User: The target is the HPF/RaiA family ribosome-associated protein from Neiella.
Target sequence: MLIVLQSAGAPLTPSLEDYIRRRINFSLARFSNEVRKIKVRVSDTAGAGGSYVKRCLIKVSLKNNADVTIEDVQDKAVLAVDRAAHRAKKTLLRRLTQRRRKNRFQGSRFSHSAA
Starting nanobody, numbered sequentially along the chain: DVQLVESGGGLVQAGGSLRVSCAASGRTSGLNLMGWFRQAPGKEREFVAAIRWGYGITYYADSVKGRFTISRDSAKNTVYLQMNSLKPEDTAVYYCAASDEIVVRIRDFPQLDYYWGQGTQVTVSS

In silico complex, binder last:
């Protein structure tokens, strides 16, 4: 829901900012009722052999759970964002779904209807 | 880490103009957004205008659009707010704000983490 961006090194281009926002919405909007804030930090870092690589840090602040933090490093910013967003989605899905199933299992194996 | 100092406030007649400025010092290399909020007596602090440090993109609250202009001097780490056609309802303390966070929608600007100046009073007499 609330998505804030940061950069370290070169400023984010407007096209990359728009891409990041779209990717985060597609990956994480389903959790919007559980999410207080999503921070995405893109930075340059030194890679092997002296070339620069891109680091993407995604921090998801949840209303009623511990934060989720994902970090991914790739040769290109778009790829680092893509992989970090995908991993954040998988982590949130497992944490939120698995927690609900565990709490519900005491006397029933049936799922509840979702709206 | 970042210090913000406002100047240029004062008393002006309705219809007049005033320019306020804000100089940033300290660890300014990480700043991505600078701007202005204002607070009138008995009201909540509200967004006025902001400028992105990269690319110079500007944003305005509807209540000031067309009357106020935000600009910057990157060499001096300073932002300016030129306020024209002032109205009594523009009377407020004007706070400089700076952030290392970026959002794309004006409605999200109040939710960023800001460094704040101490404020400068602007009074518009009728």
């Amino acid at each position: 829901m609330l998505i804030v961006l940061q950069s370290a090194g070169a400023p984010l281009t407007p096209s990359l900012e728009d891409y990041i926002r779209r990717r985060i919405n597609f990956s994480l909007a389903r959790f919007s009722n559980e999410v207080r804030k999503i921070k995405v930090r893109v930075s340059d870092t030194a890679g092997a052999g002296g070339s620069y690589v891109k680091r993407c840090l995604i921090k998801v602040s949840l209303k009623n759970n511990a934060d989720v933090t994902i970090e991914d490093v790739q040769d290109k910013a778009v790829l680092a964002v893509d992989r970090a967003a995908h991993r954040a989605k998988k982590t949130l899905l497992r944490r939120l779904t698995q927690r609900r199933r565990k709490n519900r299992f005491q006397g029933s194996r049936f799922s509840h209807s979702a709206a | 880490d970042v210090q913000l100092v406002e100047s240029g406030g004062g008393l002006v007649q309705a219809g007049g103009s005033l320019r306020v400025s804000c100089a940033a010092s300290g660890r300014t290399s990480g700043l991505n957004l600078m701007g202005w909020f204002r607070q009138a007596p008995g009201k909540e602090r509200e967004f006025v205008a902001a400028i992105r440090w990269g690319y110079g993109i500007t944003y305005y609250a509807d209540s000031v659009k067309g009357r106020f202009t935000i600009s910057r001097d990157s060499a001096k780490n300073t932002v300016y707010l030129q306020m024209n056609s002032l109205k009594p309802e523009d009377t407020a303390v004007y706070y400089c704000a700076a952030s290392d966070e970026i959002v794309v929608r004006i409605r999200d600007f109040p939710q960023l983490d800001y460094y704040w100046g101490q404020g400068t009073q602007v009074t518009v007499s009728s």

Expert: All structures and binding outcomes here come from computational prediction, not measurement.

User: What does E101L do to the nanobody's binding?

Expert: It is predicted to impair binding. E101, in CDR3, lies against the target's V4 and Q6 and forms salt bridges with K37 and K39. Leucine cannot pair with those lysines, which may be why the complex is no longer modelled reliably. E101 stays.

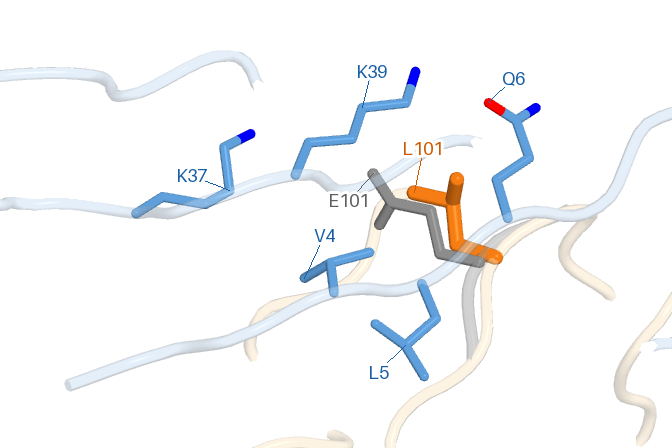
E101L is shown with target V4, L5, Q6, K37 and K39, with the old side chain gray, the new one orange and target residues blue. These views use one predicted model apiece and draw its polar contacts as dashes; a bond that most other predictions lack is treated as absent in the text.

User: Is D108E a stronger binder, a weaker one, or no change?

Expert: Essentially no predicted change. This CDR3 residue rests on the target's L2 either way, so a longer acidic side chain seems to add little. The baseline keeps D108.

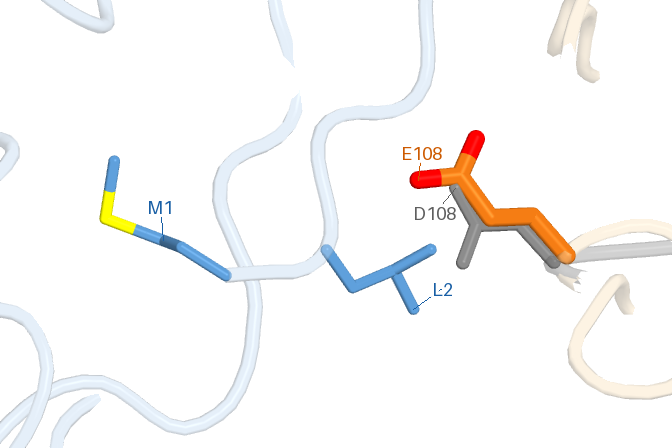
D108E is shown with target M1 and L2.

User: Does D108L/L112W help or hurt?

Expert: It hurts badly in the prediction. In the baseline's CDR3, D108 meets the target's L2 and L112 meets V4, but this design has no dependable bound model. Tryptophan may crowd V4, or the lost charge may matter; the pair cannot separate these. Neither is kept.

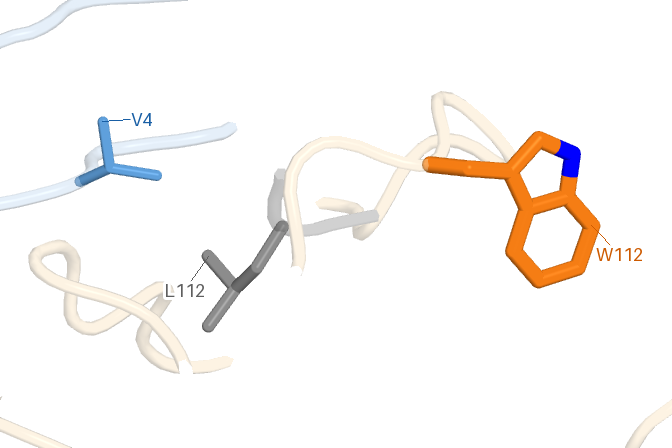
L112W is shown with target V4, with the variant laid onto the baseline's pose.

User: Say whether V104L/D108N hurts or helps binding.

Expert: It is predicted to hurt. In CDR3, L104 still leans on the target's R21 and N108 on L2, so the contacts explain neither the drop nor which substitution causes it. The baseline stands.

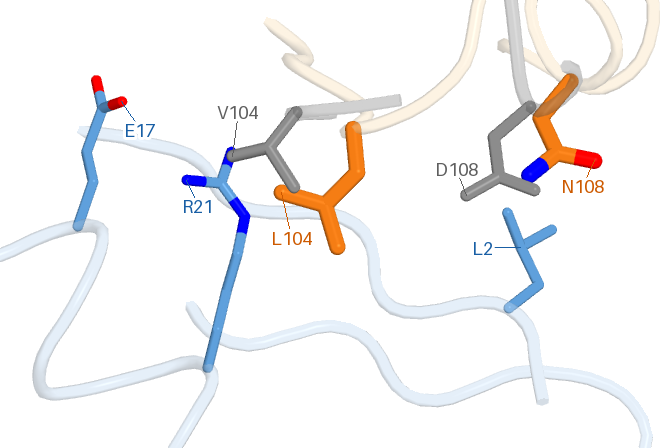
V104L/D108N is shown with target L2, E17 and R21.

User: Explain what L112H does to binding.

Expert: It greatly impairs predicted binding. The nanobody's L112 makes a hydrophobic contact with the target's V4, and with histidine no convincing complex emerges. A polar ring is probably a poor partner for that valine. L112 stays.

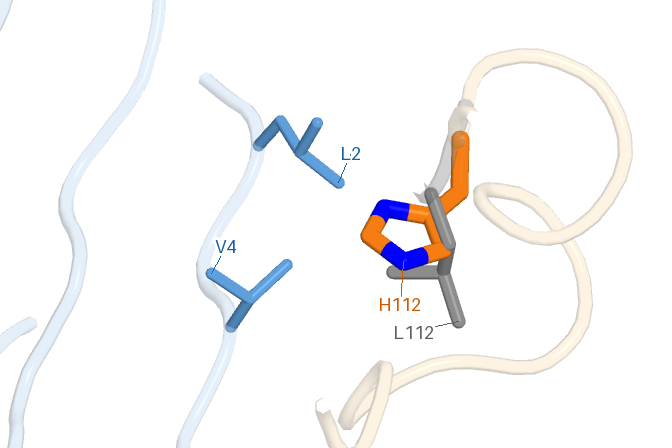
L112H is shown with target L2 and V4.

User: Where does I102M/D108L fall: stronger, weaker or unchanged?

Expert: Much weaker, by prediction, with no trustworthy binding arrangement. In the baseline, CDR3's I102 nestles against the target's L5, and their backbones share a hydrogen bond. Flexible methionine could disturb that pairing, but D108L, at the contact with target L2, is common to this design and D108L/L112W, so it is also suspect. Neither is carried forward.

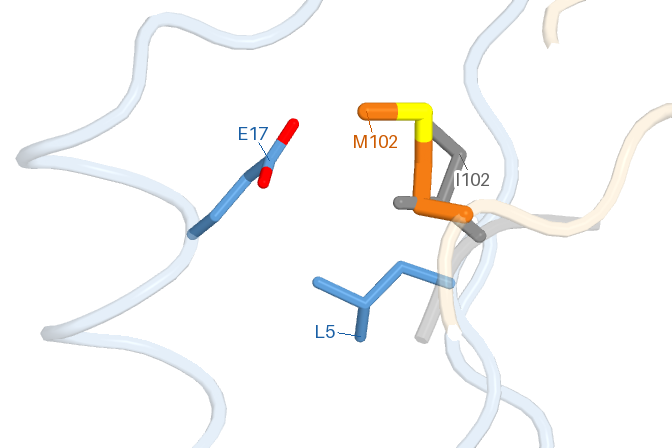
I102M is shown with target L5 and E17, with the variant laid onto the baseline's pose.

User: Does Y55N help or hurt?

Expert: It hurts predicted binding. Y55, in CDR2, covers the target's T13 and P14 where a loop enters a helix. Asparagine makes no lasting contact, and the nanobody's E101 also loses touch with target Q6. A broad ring likely suits the proline better than a small amide does, so Y55 stays.

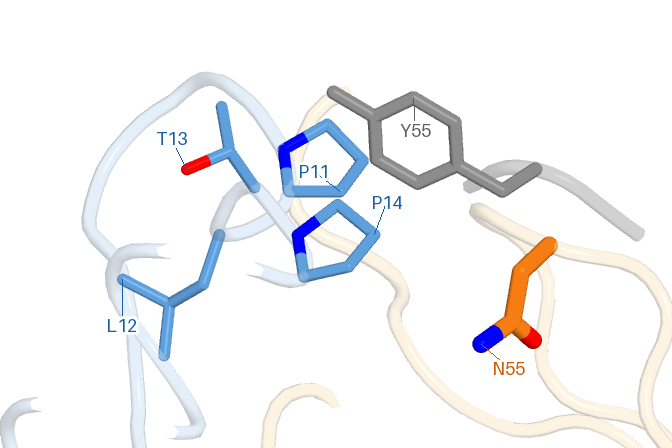
Y55N is shown with target P11, L12, T13 and P14.

User: Tell me whether V104D hurts or helps.

Expert: Neither, as modelled. Aspartate keeps valine's contact with the target's R21 and adds a salt bridge to it. The cost of pulling charged groups out of water may cancel that gain. The baseline keeps V104.

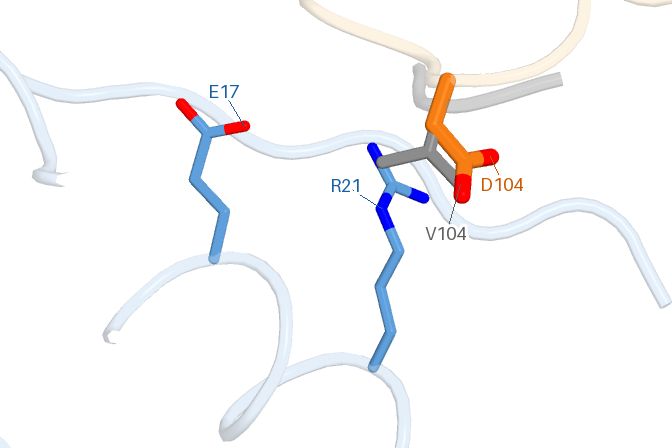
V104D is shown with target E17 and R21.

User: What does N32R/R107K do to binding?

Expert: It enhances predicted binding. N32, in CDR1, only grazes the target's S7, whereas the longer arginine hydrogen-bonds to S7 and the G9 backbone and lies against P11. Position 107, in CDR3, has no persistent target contact with either residue. The new contacts make R32 a candidate explanation, but the pair does not isolate it. This design becomes the baseline.

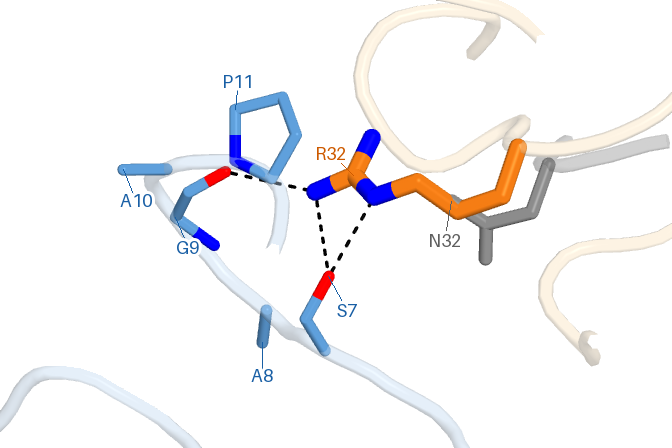
N32R is shown with target S7, A8, G9, A10 and P11.

User: Sort R105Y as stronger, weaker or no change.

Expert: Weaker, in the prediction. R105, in CDR3, brushes the target's M1 and L2, and tyrosine loses even that, although the nanobody's R32 gains a hydrogen bond to the target's S7 backbone. Such light contacts hardly explain the decline. R105 stays.

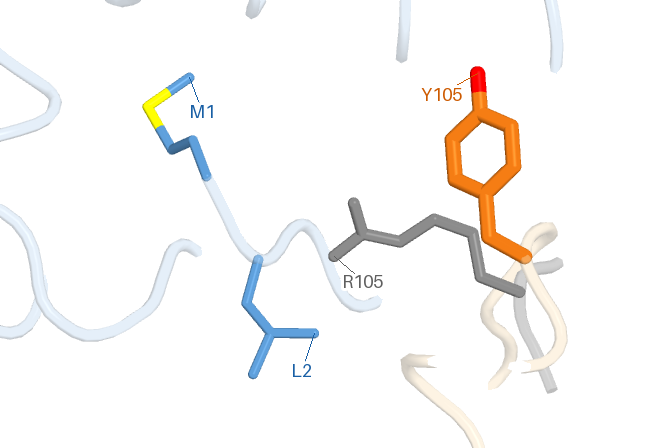
R105Y is shown with target M1 and L2.

User: Does V103I help or hurt?

Expert: It is predicted to hurt severely. V103, in CDR3, sits against the target's V4, and with isoleucine the nanobody cannot be placed with confidence. The substitution adds just one carbon, suggesting a snug fit with no spare room. V103 stays.

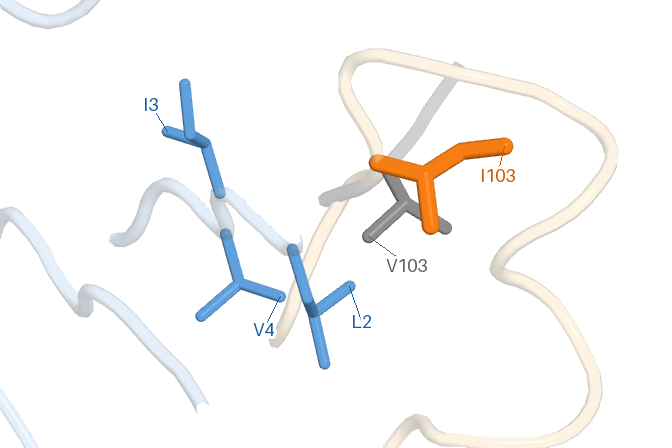
V103I is shown with target L2, I3 and V4.

User: Say whether R32L hurts or helps.

Expert: Neither, according to the prediction. Leucine gives up arginine's contacts with target S7, G9 and P11 for a light touch on L5, Q6 and S7, and the nanobody's D100 loses its hydrogen bond to Q6. Possibly compensating, the nanobody's R52 bonds to the target's L12 backbone and I102 settles against L5. Arginine's hydrogen bonds therefore look dispensable, and the earlier gain cannot be pinned on them. The baseline still keeps R32.

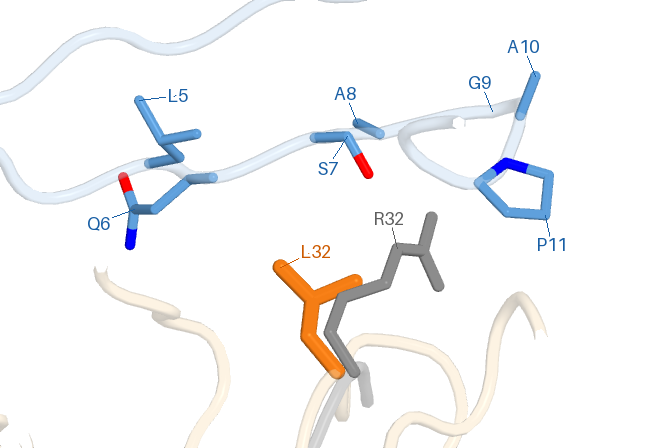
R32L is shown with target L5, Q6, S7, A8, G9, A10 and P11.

User: Explain the effect of E101K on binding.

Expert: It impairs modelled binding. Lysine still lies along the target's V4 and Q6, but the baseline's salt bridge with K39 is gone. New contacts from the nanobody's I57, I102 and V104 to target P14, L5 and I3, respectively, do not make up for it. Together with E101L, this suggests the negative charge matters, and E101 stays.

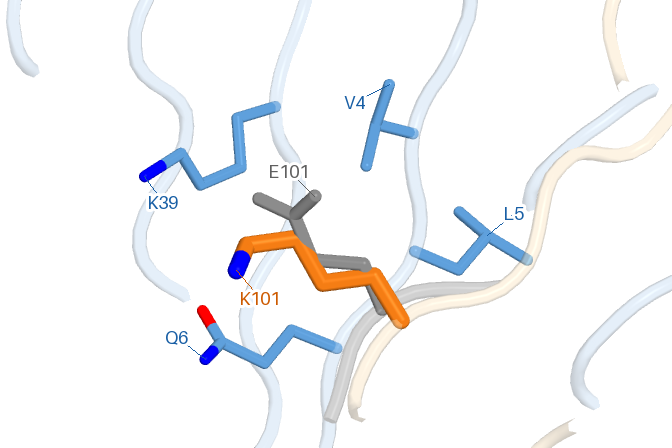
E101K is shown with target V4, L5, Q6 and K39.

User: Is I102V stronger, weaker or no different?

Expert: Stronger, by prediction. Valine preserves the backbone hydrogen bond with the target's L5 and sheds the contact isoleucine makes with E17 in the baseline. The nanobody's R32 also gains a hydrogen bond to the target's S7 backbone. A smaller branched side chain may let the loop seat more comfortably. I102V joins the baseline.

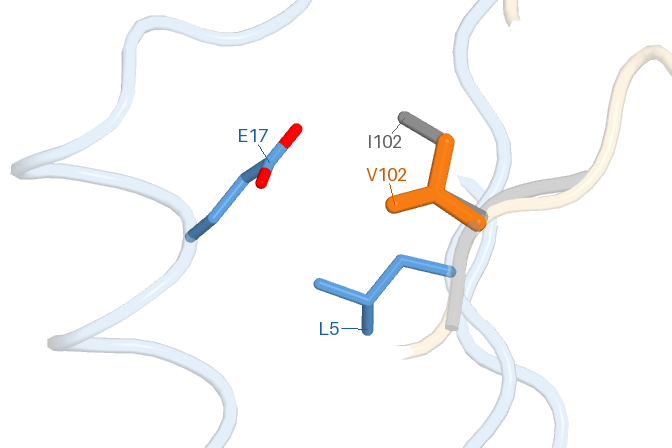
I102V is shown with target L5 and E17.

User: Does D113E help or hurt?

Expert: It helps predicted binding. In CDR3, D113 skims the target's K39, while E113 skims K37 instead. A longer acid may sit better near these lysines, but no salt bridge appears and the contacts leave the gain largely unexplained. D113E joins the baseline.

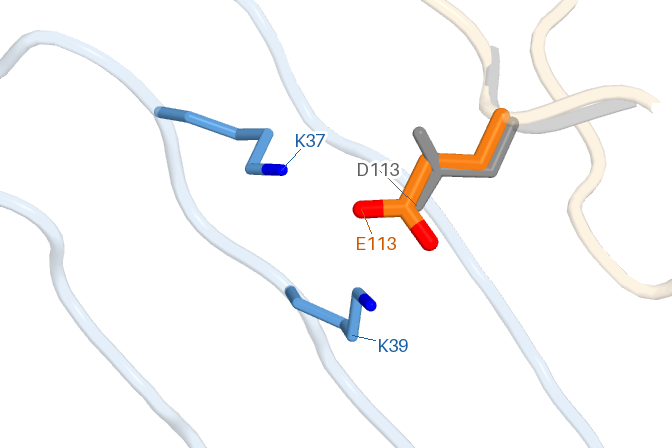
D113E is shown with target K37 and K39.

User: Which design is best overall?

Expert: The one carrying N32R/I102V/R107K/D113E. It is predicted to bind far better than the starting nanobody, with moderate confidence in its interface.
Its sequence: DVQLVESGGGLVQAGGSLRVSCAASGRTSGLRLMGWFRQAPGKEREFVAAIRWGYGITYYADSVKGRFTISRDSAKNTVYLQMNSLKPEDTAVYYCAASDEVVVRIKDFPQLEYYWGQGTQVTVSS

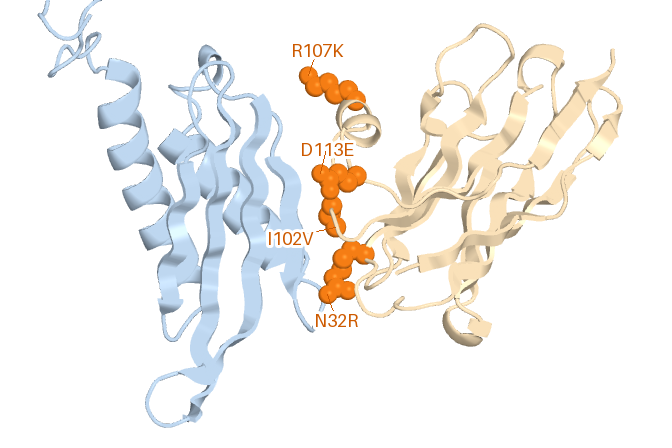
The whole final complex is shown with the target pale blue, the nanobody pale orange and the side chains that differ from the start as orange spheres.

User: What does this target want from a binder?

Expert: The predictions favor a CDR3 that fits closely along the target's N-terminal strand. The nanobody's V103 and L112 supply aliphatic side chains against target V4. Compact V102 pairs its backbone with target L5 and also hydrogen-bonds through its backbone to R21. Position 101 needs an acid facing target K39, and glutamate is preferred to aspartate at 113, near K37. Position 108, beside target L2, accepts either acid, and 104, against R21, accepts valine or aspartate.

Outside CDR3, the models favor aromatic Y55 over target T13 and P14. R32 reaches the target's S7 to P11 stretch, though leucine does about as well. The nanobody's R52, D100 and Q111 contact target E17, Q6 and L2, respectively, but their importance is untested.

The predictions argue against extra bulk at 103, histidine at 112, a neutral or positive residue at 101, a small amide at 55 and tyrosine at 105. Removing the charge at 108 also looks risky, although it is only ever tried alongside another substitution.